# Engineering an antibody Fv against an Asgard Ssb-like protein

The target is the single-stranded DNA binding protein Ssb-like OB fold domain-containing protein from the Asgard group.

Target sequence: MPTNICDIQPNTNVDIKARVLMMQPPRTVRSKQGSPLQVAEAILGDSTGRIPLTLWQKQIYLVKVGNVVEITSAYASSFQGITRITLGRTGRLKVIEDPEFPTLHDLLQEIREEDDD

Starting Fv, with its heavy and light chains each numbered sequentially: VH: DVQLQESGPSLVKPSQTLSLTCSVTGDSVSSGEWSWIRKFPGNRLEYMGYVNHGGDTYYNPSLKSRISITRDTSKNQYYLDLNSVTTEDTATYYCANLVRGYWGQGTLVTVSA VL: DIVLTQSPATLSVTPGNSVSLSCRASQSVYLYLHWYQQKSHESPRLLIKYVDFRLSGIPSRFRGRGRGTRFRLSINSVETEDFGMYFCQQARGSPTTFGGGTKLEIK

Folding the sequences together gives this model.
């Protein structure tokens, strides 16, 4: 059974269903061995909350903004008050169709472009 | 319901170590992320650091040489030690779980000769 | 550190009127911007996470907007219990930082 985003506990593996609300452009970082790795952060949402998902390498291209995803066995952790998830070795992500899941518009209500004064 | 309660001295002399305890009820210190934040006179807030479920710590670089955050999972408490304090460390100290948005009531610590 | 500048420092308002509080970041914090309320003699209370997501129990008169470097908290039809300090917090950069606050007071 999927966990509501608001109920995700750090330091657990979780199953969630969420919509991809936003996605940062990929950026390159260096592994411990100096090899380039691509990483991107997506913001996932459901009616209860939002949570960043860290995507590595080919994972980045599994999703697009607006997709509904089912994620199984993702690892949740926290840093400075932000709970995040990653797929790790055990996590799997599947894009699904769910017409009853809240729309992008429902979940992104009132987020705007950077404002001018 | 989750409650956090700070305890410790309200007055500390310069050069001493400021030591505070946060007692947690309604949640376990052994899971999650447990932070200390302070509010200076004039309402400026400063994030100090955390201890997490695995005992890992993060410290604000501005405090790194002076700060230690530890926990005791059997008592469900976590602690702040801030070494070599000066009058500039006078503040209200809060324990907090920022992930859940829970804060203690805060305790005013005055550093004065 | 990422600096958050809140303006105005003090905002005087008659109950029933609406206000907008500003928070500006020295560099992009994307959507990692939270809002707190702190009333006199109380601990901070988290109102809104991730720019506009109101936590359970927060009245709908509180609305957040923005992204990147410029953010606002609106309070429609201010009620007497709303007076106090309001802080923004960024959680994109390390360390997490807070704005200097806006004091909302009765006119």
């Amino acid at each position: 059974m999927p966990t509501n985003i608001c109920d995700i506990q750090p330091n657990t593996n979780v199953d969630i269903k969420a919509r991809v609300l936003m996605m940062q452009p990929p950026r390159t970082v260096r592994s411990k061995q100096g090899s380039p790795l691509q990483v991107a952060e997506a913001i996932l949402g459901d009616s209860t909350g939002r949570i960043p998902l860290t995507l590595w390498q080919k994972q980045i291209y599994l999703v697009k903004v607006g997709n509904v995803v089912e994620i199984t066995s993702a690892y949740a952790s926290s840093f400075q008050g932000i709970t995040r998830i990653t797929l790790g070795r055990t996590g799997r992500l599947k894009v699904i169709e769910d017409p009853e899941f809240p729309t992008l518009h429902d979940l992104l209500q009132e987020i705007r472009e950077e404002d001018d004064d | 319901d989750v409650q956090l309660q700070e305890s410790g001295p309200s007055l500390v002399k310069p050069s001493q170590t400021l030591s505070l305890t946060c007692s947690v009820t309604g949640d376990s210190v052994s899971s999650g992320e447990w932070s200390w934040i302070r509010k200076f006179p004039g309402n400026r807030l400063e994030y100090m650091g955390y201890v997490n479920h695995g005992g890992d710590t993060y410290y604000n670089p501005s405090l790194k040489s002076r700060i230690s955050i530890t926990r005791d999972t059997s008592k469900n408490q976590y602690y702040l030690d801030l070494n070599s304090v000066t009058t500039e460390d006078t503040a209200t100290y809060y324990c907090a779980n920022l992930v859940r948005g829970y804060w203690g009531q805060g305790t005013l610590v005055t550093v004065s000769a | 550190d990422i600096v958050l500048t809140q303006s105005p420092a003090t905002l005087s308002v008659t109950p029933g009127n609406s206000v907008s509080l500003s928070c500006r970041a020295s560099q992009s914090v994307y959507l990692y911007l939270h809002w707190y309320q702190q009333k006199s003699h109380e601990s901070p209370r988290l109102l809104i996470k991730y720019v506009d997501f109101r936590l359970s129990g927060i009245p709908s008169r509180f609305r957040g907007r923005g992204r990147g470097t410029r953010f606002r908290l609106s309070i429609n039809s201010v009620e007497t219990e709303d007076f106090g300090m309001y802080f923004c917090q960024q959680a994109r950069g390390s360390p997490t930082t807070f704005g200097g606050g806006t004091k909302l007071e009765i006119k």

All structures and binding outcomes described here are computed predictions, not measurements.

## The light-chain loops and heavy CDR-H2

Candidate 1 has methionine in place of light Tyr32 and asparagine in place of light Arg92. Carrying these mutations, the binder is predicted to interact more strongly with the target than the starting design does. Light Tyr32 hydrogen-bonds to target Glu41 and rests against Ile43 and Pro52, whereas the flexible, nonpolar methionine lies against target Pro52 and Ile82. Light Asn92 hydrogen-bonds to target Gln24, which the arginine only grazes. This candidate becomes the current lead.

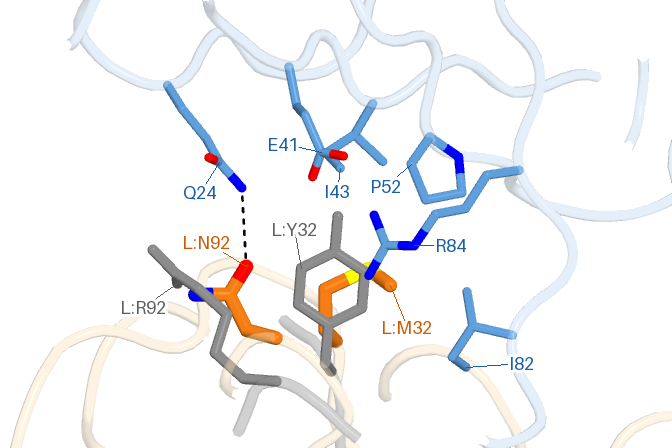
Methionine in place of light Tyr32 and asparagine in place of light Arg92, with old side chains gray, new ones orange and target residues, including Gln24, Glu41, Pro52 and Ile82, blue. Dashes in these pictures mark polar contacts in a single prediction; the text goes by what most predictions agree on, which may be fewer bonds.

In candidate 2, with leucine in place of light Tyr30 and phenylalanine in place of light Met32, the predicted interaction is weakened. The leucine keeps target Met22 and Gln24 but loses Pro25. The phenylalanine adds contact with target Ile43, while light Asn92 loses its hydrogen bond. Either mutation could be responsible, and neither is kept.

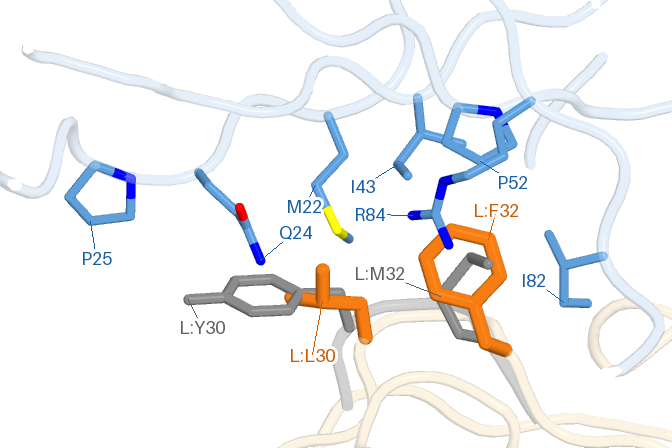
Leucine in place of light Tyr30 and phenylalanine in place of light Met32, near target Met22, Gln24, Pro25 and Ile43.

Candidate 3, with aspartate in place of light Phe53 and lysine in place of light Asn92, is one to drop: it is predicted to bind worse. The aspartate forms a salt bridge with target Arg50 but gives up the ring's packing along Thr48, Gly49 and Arg50. The lysine loses the hydrogen bond to target Gln24. The new charge pair apparently does not repay these losses.

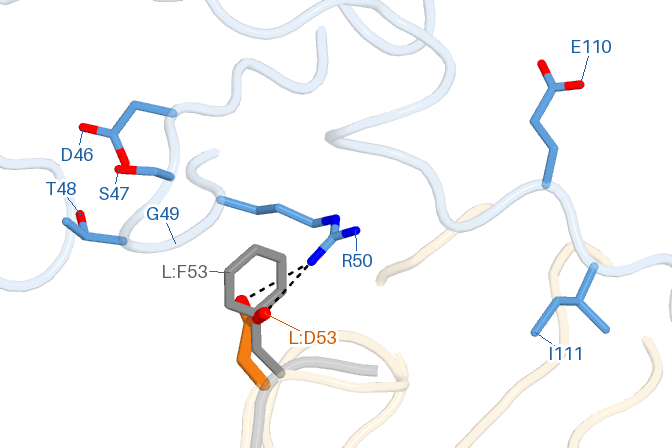
Aspartate in place of light Phe53, beside target Thr48, Gly49 and Arg50.

Carrying phenylalanine in place of heavy Tyr58 and threonine in place of light Phe53, candidate 4 forms a stronger modelled interaction than the current lead. Heavy position 58 keeps target Gln80 but loses Phe79 in this model, and the threonine hardly reaches the stretch from target Thr48 to Arg50. Elsewhere, light Tyr50 gains target Ile82, and light Arg65 gains target Gln109 and Glu110, so the Fv may settle differently. Both mutations pass into the current lead.

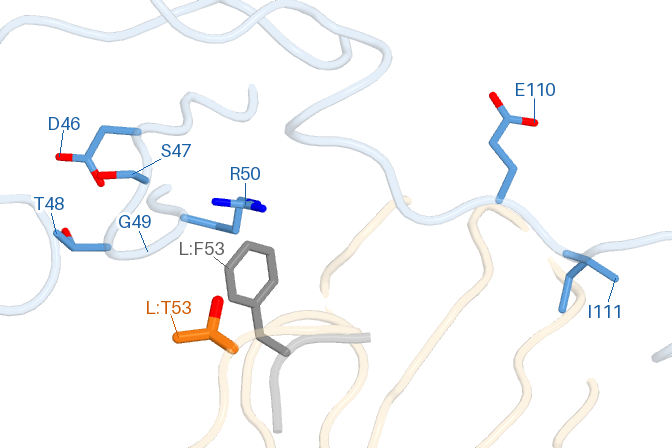
Threonine in place of light Phe53, beside target Thr48, Gly49 and Arg50.

In candidate 5, which restores tyrosine in place of light Met32, the computed interaction is greatly weakened. The hydrogen bond to target Glu41 returns, and packing shifts from target Pro52 and Ile82 to Ile43 and Pro52. This single mutation shows that methionine is preferred, probably because a flexible chain fits the nonpolar patch better than a rigid ring. Methionine stays.

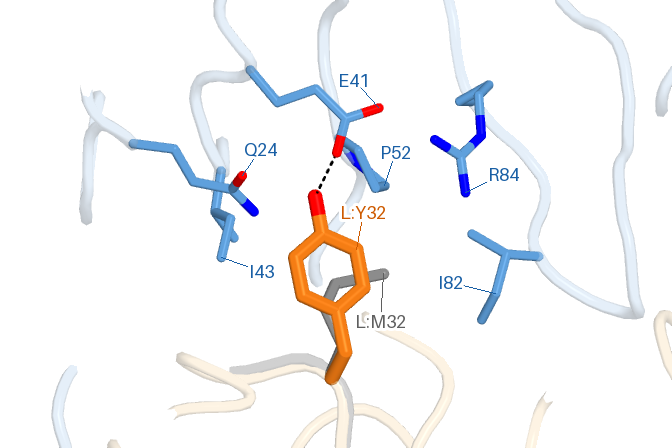
Tyrosine in place of light Met32, among target Glu41, Ile43, Pro52 and Ile82.

Candidate 6, with valine in place of light Ala91, is one to keep: it is predicted to bind better. Both residues touch target Ile82. A backbone hydrogen bond to target Arg84 disappears, as do the contacts of light Met32 and Tyr50 with target Ile82, so the contacts alone do not explain the gain. A branched side chain may fill the space more snugly. Valine joins the current lead.

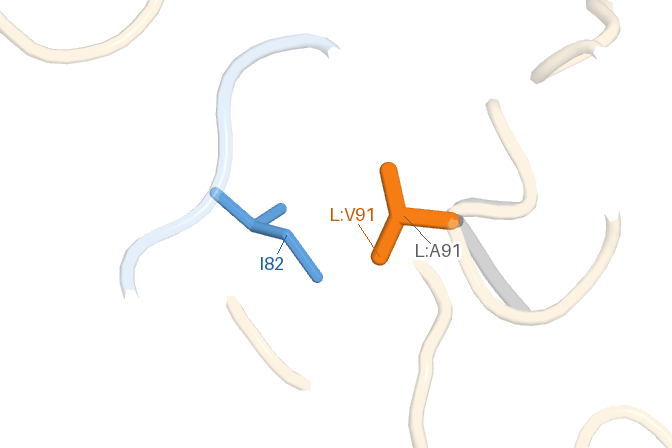
Valine in place of light Ala91, against target Ile82.

## Around the target's Gln80 loop and Met22 patch

Carrying arginine in place of heavy Glu33 and valine in place of light Leu31, candidate 7 has a far weaker predicted interaction than the current lead. The model cannot place this Fv reliably, so only the old contacts can be read. Heavy Glu33 hydrogen-bonds to target Ser78 and the backbone of Phe79, Gln80 and Gly81, a role for which a long, positive arginine seems poorly suited. Light Leu31 nestles among target Leu21, Met22, Ile43 and Ile111, where valine may fall short. Both mutations are discarded.

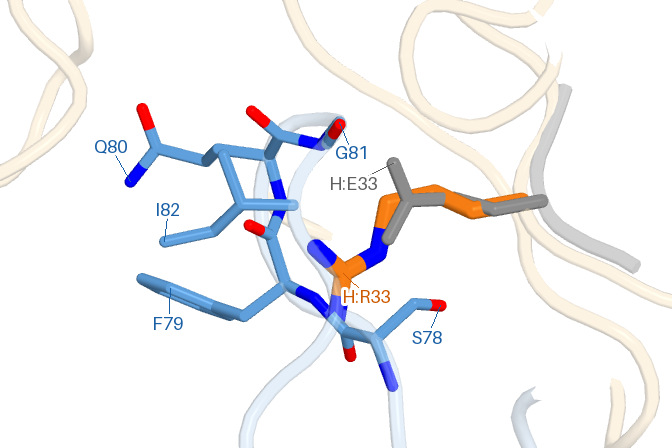
Arginine in place of heavy Glu33, laid onto the earlier design's pose beside target Ser78, Phe79, Gln80 and Gly81.

In candidate 8, with tyrosine in place of light Leu31 and serine in place of light Thr96, the modelled interaction is sharply weakened. The tyrosine touches target Met22 and Leu108 but abandons Leu21, Ile43 and Ile111. The serine keeps the backbone hydrogen bond to target Gln80 without the threonine's packing, and light Ser94 loses its bond to that glutamine. The current lead stands.

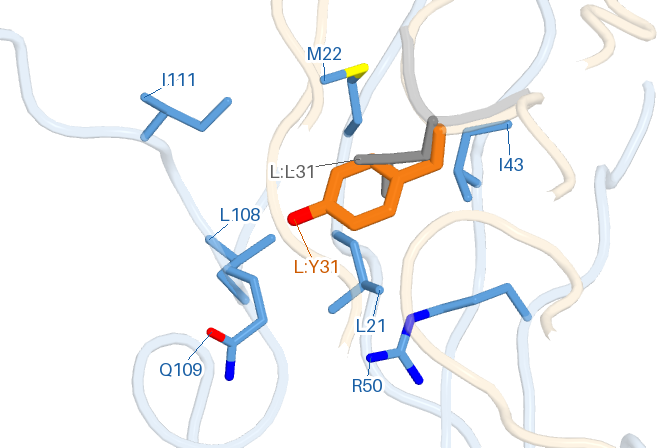
Tyrosine in place of light Leu31, near target Leu21, Met22, Ile43, Leu108 and Ile111.

Candidate 9, with leucine in place of heavy Val99 and lysine in place of light Tyr50, is rejected: it is expected to bind far worse. The leucine adds target Ser78 and Ile82 to the valine's Pro10 and Gly81, and the lysine adds backbone hydrogen bonding with target Arg50. These gains do not explain the result. A positive charge beside that arginine, or crowding by the leucine, may outweigh them.

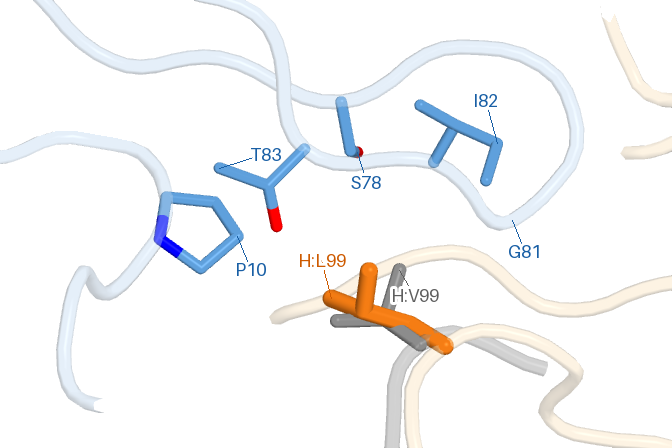
Leucine in place of heavy Val99, near target Pro10, Ser78, Gly81 and Ile82.

Carrying tyrosine in place of heavy Phe58 and leucine in place of light Thr96, candidate 10 matches the current lead in predicted binding. Either ring lies against target Phe79 and Gln80 in these models. The leucine preserves both the packing and the hydrogen bond to target Gln80, a bond that comes from the backbone and needs no polar side chain. Neither mutation is adopted.

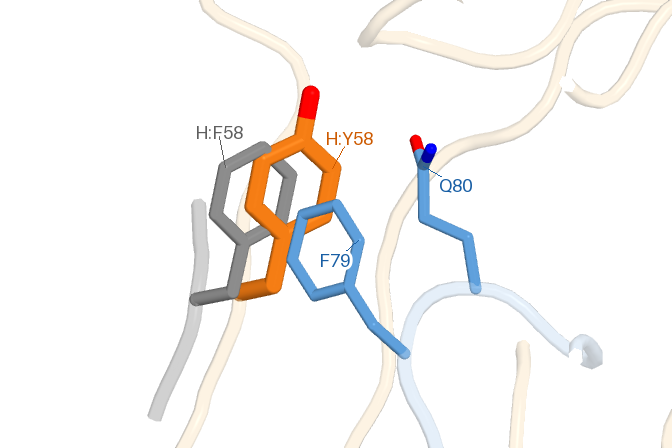
Tyrosine in place of heavy Phe58, beside target Phe79 and Gln80.

In candidate 11, with aspartate in place of light Tyr30 and phenylalanine in place of light Leu31, the computed interaction is much weakened. The aspartate hydrogen-bonds to target Gln24 but loses Ile43, and the phenylalanine reaches only target Met22 and Leu108. A polar bond seems a poor exchange for nonpolar packing here, and the pair is set aside.

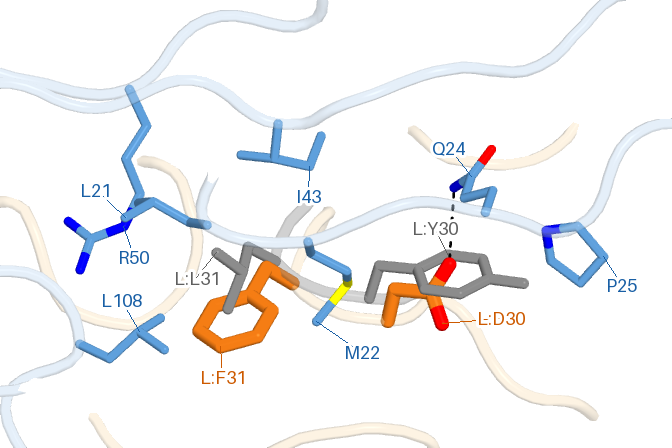
Aspartate in place of light Tyr30 and phenylalanine in place of light Leu31, near target Met22, Gln24, Ile43 and Leu108.

Candidate 12, with serine in place of light Tyr30 and glutamate in place of light Leu31, is dropped: it is predicted to bind far worse. The serine only brushes the surface the tyrosine covers, and the glutamate retains just target Met22. Shedding water from a carboxylate is costly, and this greasy patch probably offers little in return.

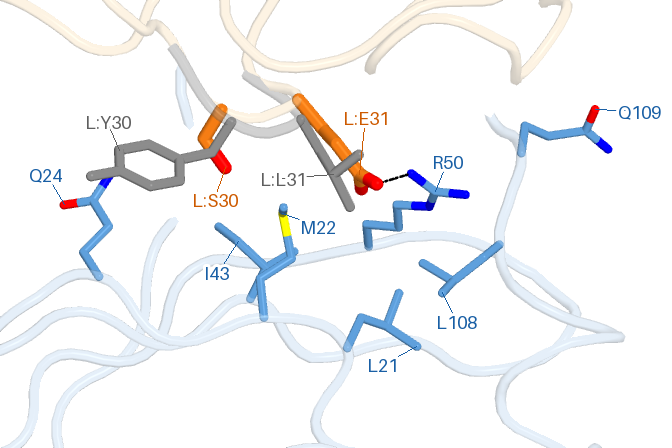
Serine in place of light Tyr30 and glutamate in place of light Leu31, near target Leu21, Met22, Gln24 and Ile43.

Carrying tryptophan in place of heavy Phe58 and alanine in place of light Ser94, candidate 13 is modelled to bind about as strongly as the current lead. The larger ring meets the same target residues, Phe79 and Gln80. The alanine trades a hydrogen bond to target Gln80 for contact with Phe79. The current lead is retained.

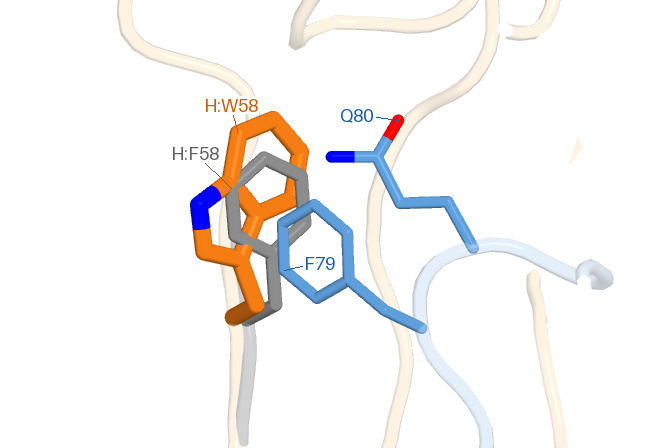
Tryptophan in place of heavy Phe58, beside target Phe79 and Gln80.

In candidate 14, with phenylalanine in place of light Leu31 as the only mutation, the predicted interaction is weakened. The ring keeps all the leucine's partners and adds target Leu108, but light Tyr30 loses target Ile43 and light Arg67 loses target Met22. The extra bulk probably displaces its neighbours, and leucine stays.

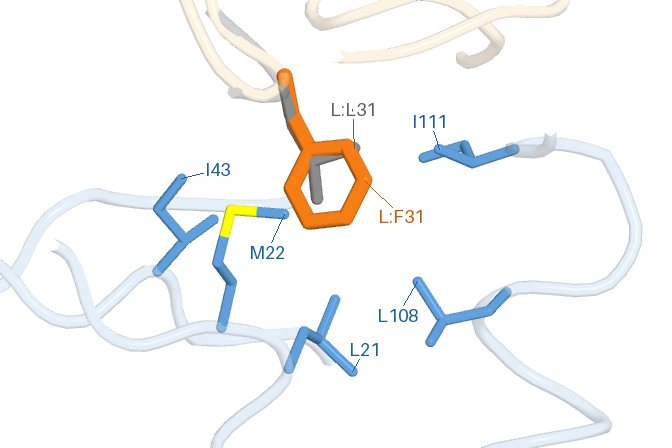
Phenylalanine in place of light Leu31, among target Leu21, Met22, Ile43, Leu108 and Ile111.

## Target Arg50, Ile82 and the flanking surfaces

Candidate 15, with isoleucine in place of heavy Tyr50 and tyrosine in place of light Asp52, is discarded: it is expected to bind far worse. The isoleucine loses nearly all of the ring's contact with target Phe79 and Gln80. Light Tyr52 leans on target Arg50 and Leu108 but cannot replace the aspartate's salt bridge to that arginine. Either loss could account for the decline.

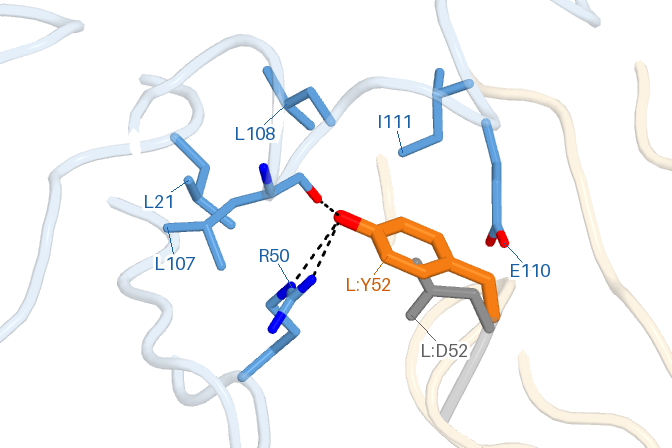
Tyrosine in place of light Asp52, near target Arg50, Leu108, Glu110 and Ile111.

Carrying threonine in place of light Val91, candidate 16 forms a predicted interaction on a par with that of the current lead. Threonine has valine's branched shape and still touches target Ile82, although some contacts lapse elsewhere. Shape thus appears to matter more than polarity at this position. Valine remains.

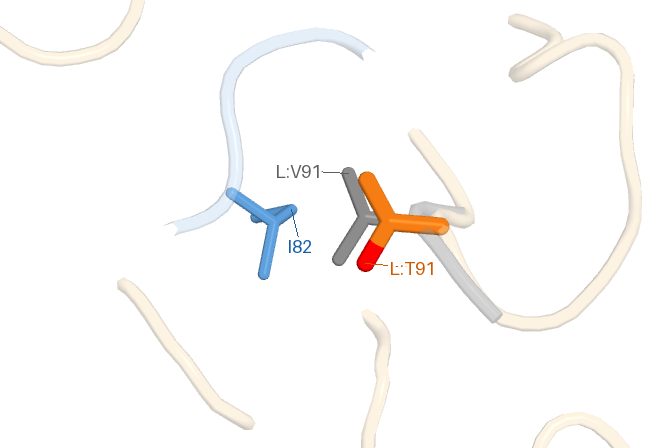
Threonine in place of light Val91, against target Ile82.

In candidate 17, with serine in place of heavy Phe58 and threonine in place of light Tyr30, the computed interaction is preserved. The serine scarcely reaches target Phe79 and Gln80, while the threonine keeps the tyrosine's contacts with target Met22, Gln24 and Ile43. Light Arg65 gains contact along target Gln109 to Ile111, which may offset the missing rings. Neither mutation is carried forward.

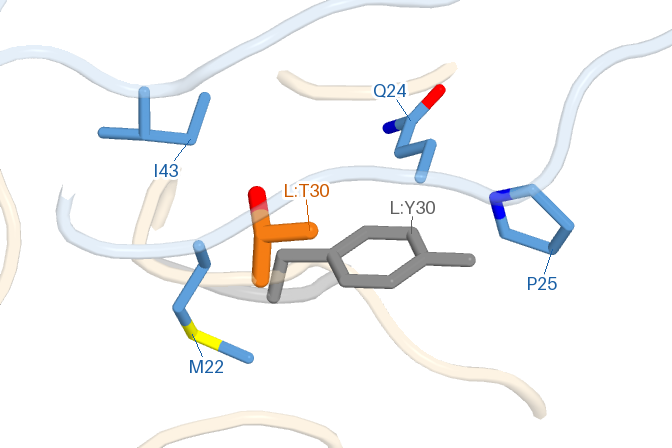
Threonine in place of light Tyr30, near target Met22, Gln24 and Ile43.

## The whole interface

The best design is candidate 6, which is predicted to bind far better than the starting Fv, with a confidently modelled interface. Its new residues are heavy Phe58 and light Met32, Thr53, Val91 and Asn92.

Final sequence: VH: DVQLQESGPSLVKPSQTLSLTCSVTGDSVSSGEWSWIRKFPGNRLEYMGYVNHGGDTFYNPSLKSRISITRDTSKNQYYLDLNSVTTEDTATYYCANLVRGYWGQGTLVTVSA VL: DIVLTQSPATLSVTPGNSVSLSCRASQSVYLMLHWYQQKSHESPRLLIKYVDTRLSGIPSRFRGRGRGTRFRLSINSVETEDFGMYFCQQVNGSPTTFGGGTKLEIK

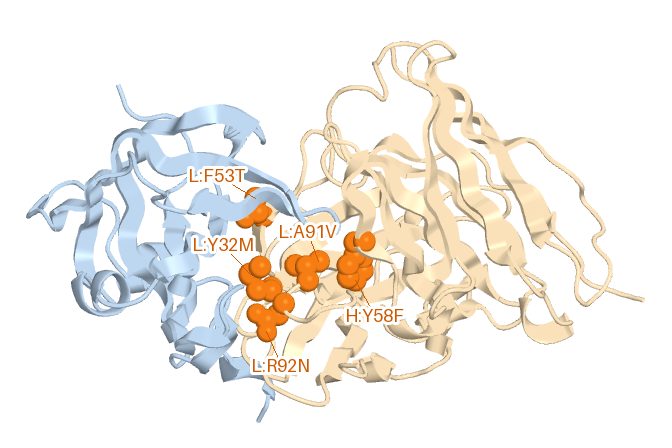
The final complex, with the target pale blue, the binder pale orange and the side chains that differ from the start as orange spheres.

On the target's nonpolar face, the predictions favor closely fitting side chains: leucine at light 31 against target Leu21, Met22, Ile43 and Ile111, methionine at light 32 beside target Pro52, and a branched valine or threonine at light 91 against target Ile82. Single mutations support each preference.

The favored polar contacts rest on paired mutations and are less certain. They are heavy Glu33 with the target loop from Ser78 to Gly81, light Asp52 with target Arg50, and light Asn92 with target Gln24. The same caution applies to keeping heavy Val99 and the tyrosine at position 50 of each chain. Heavy 58 and light 94 and 96 appear tolerant, and light 30 accepts tyrosine or threonine, both of which reach target Ile43.

The predictions argue against aromatic rings at light 31 and 32 and, more tentatively, against acidic residues at light 30 and 31 or positive ones at heavy 33 and light 50. They favor a snug fit over an extra hydrogen bond or salt bridge gained at the expense of packing.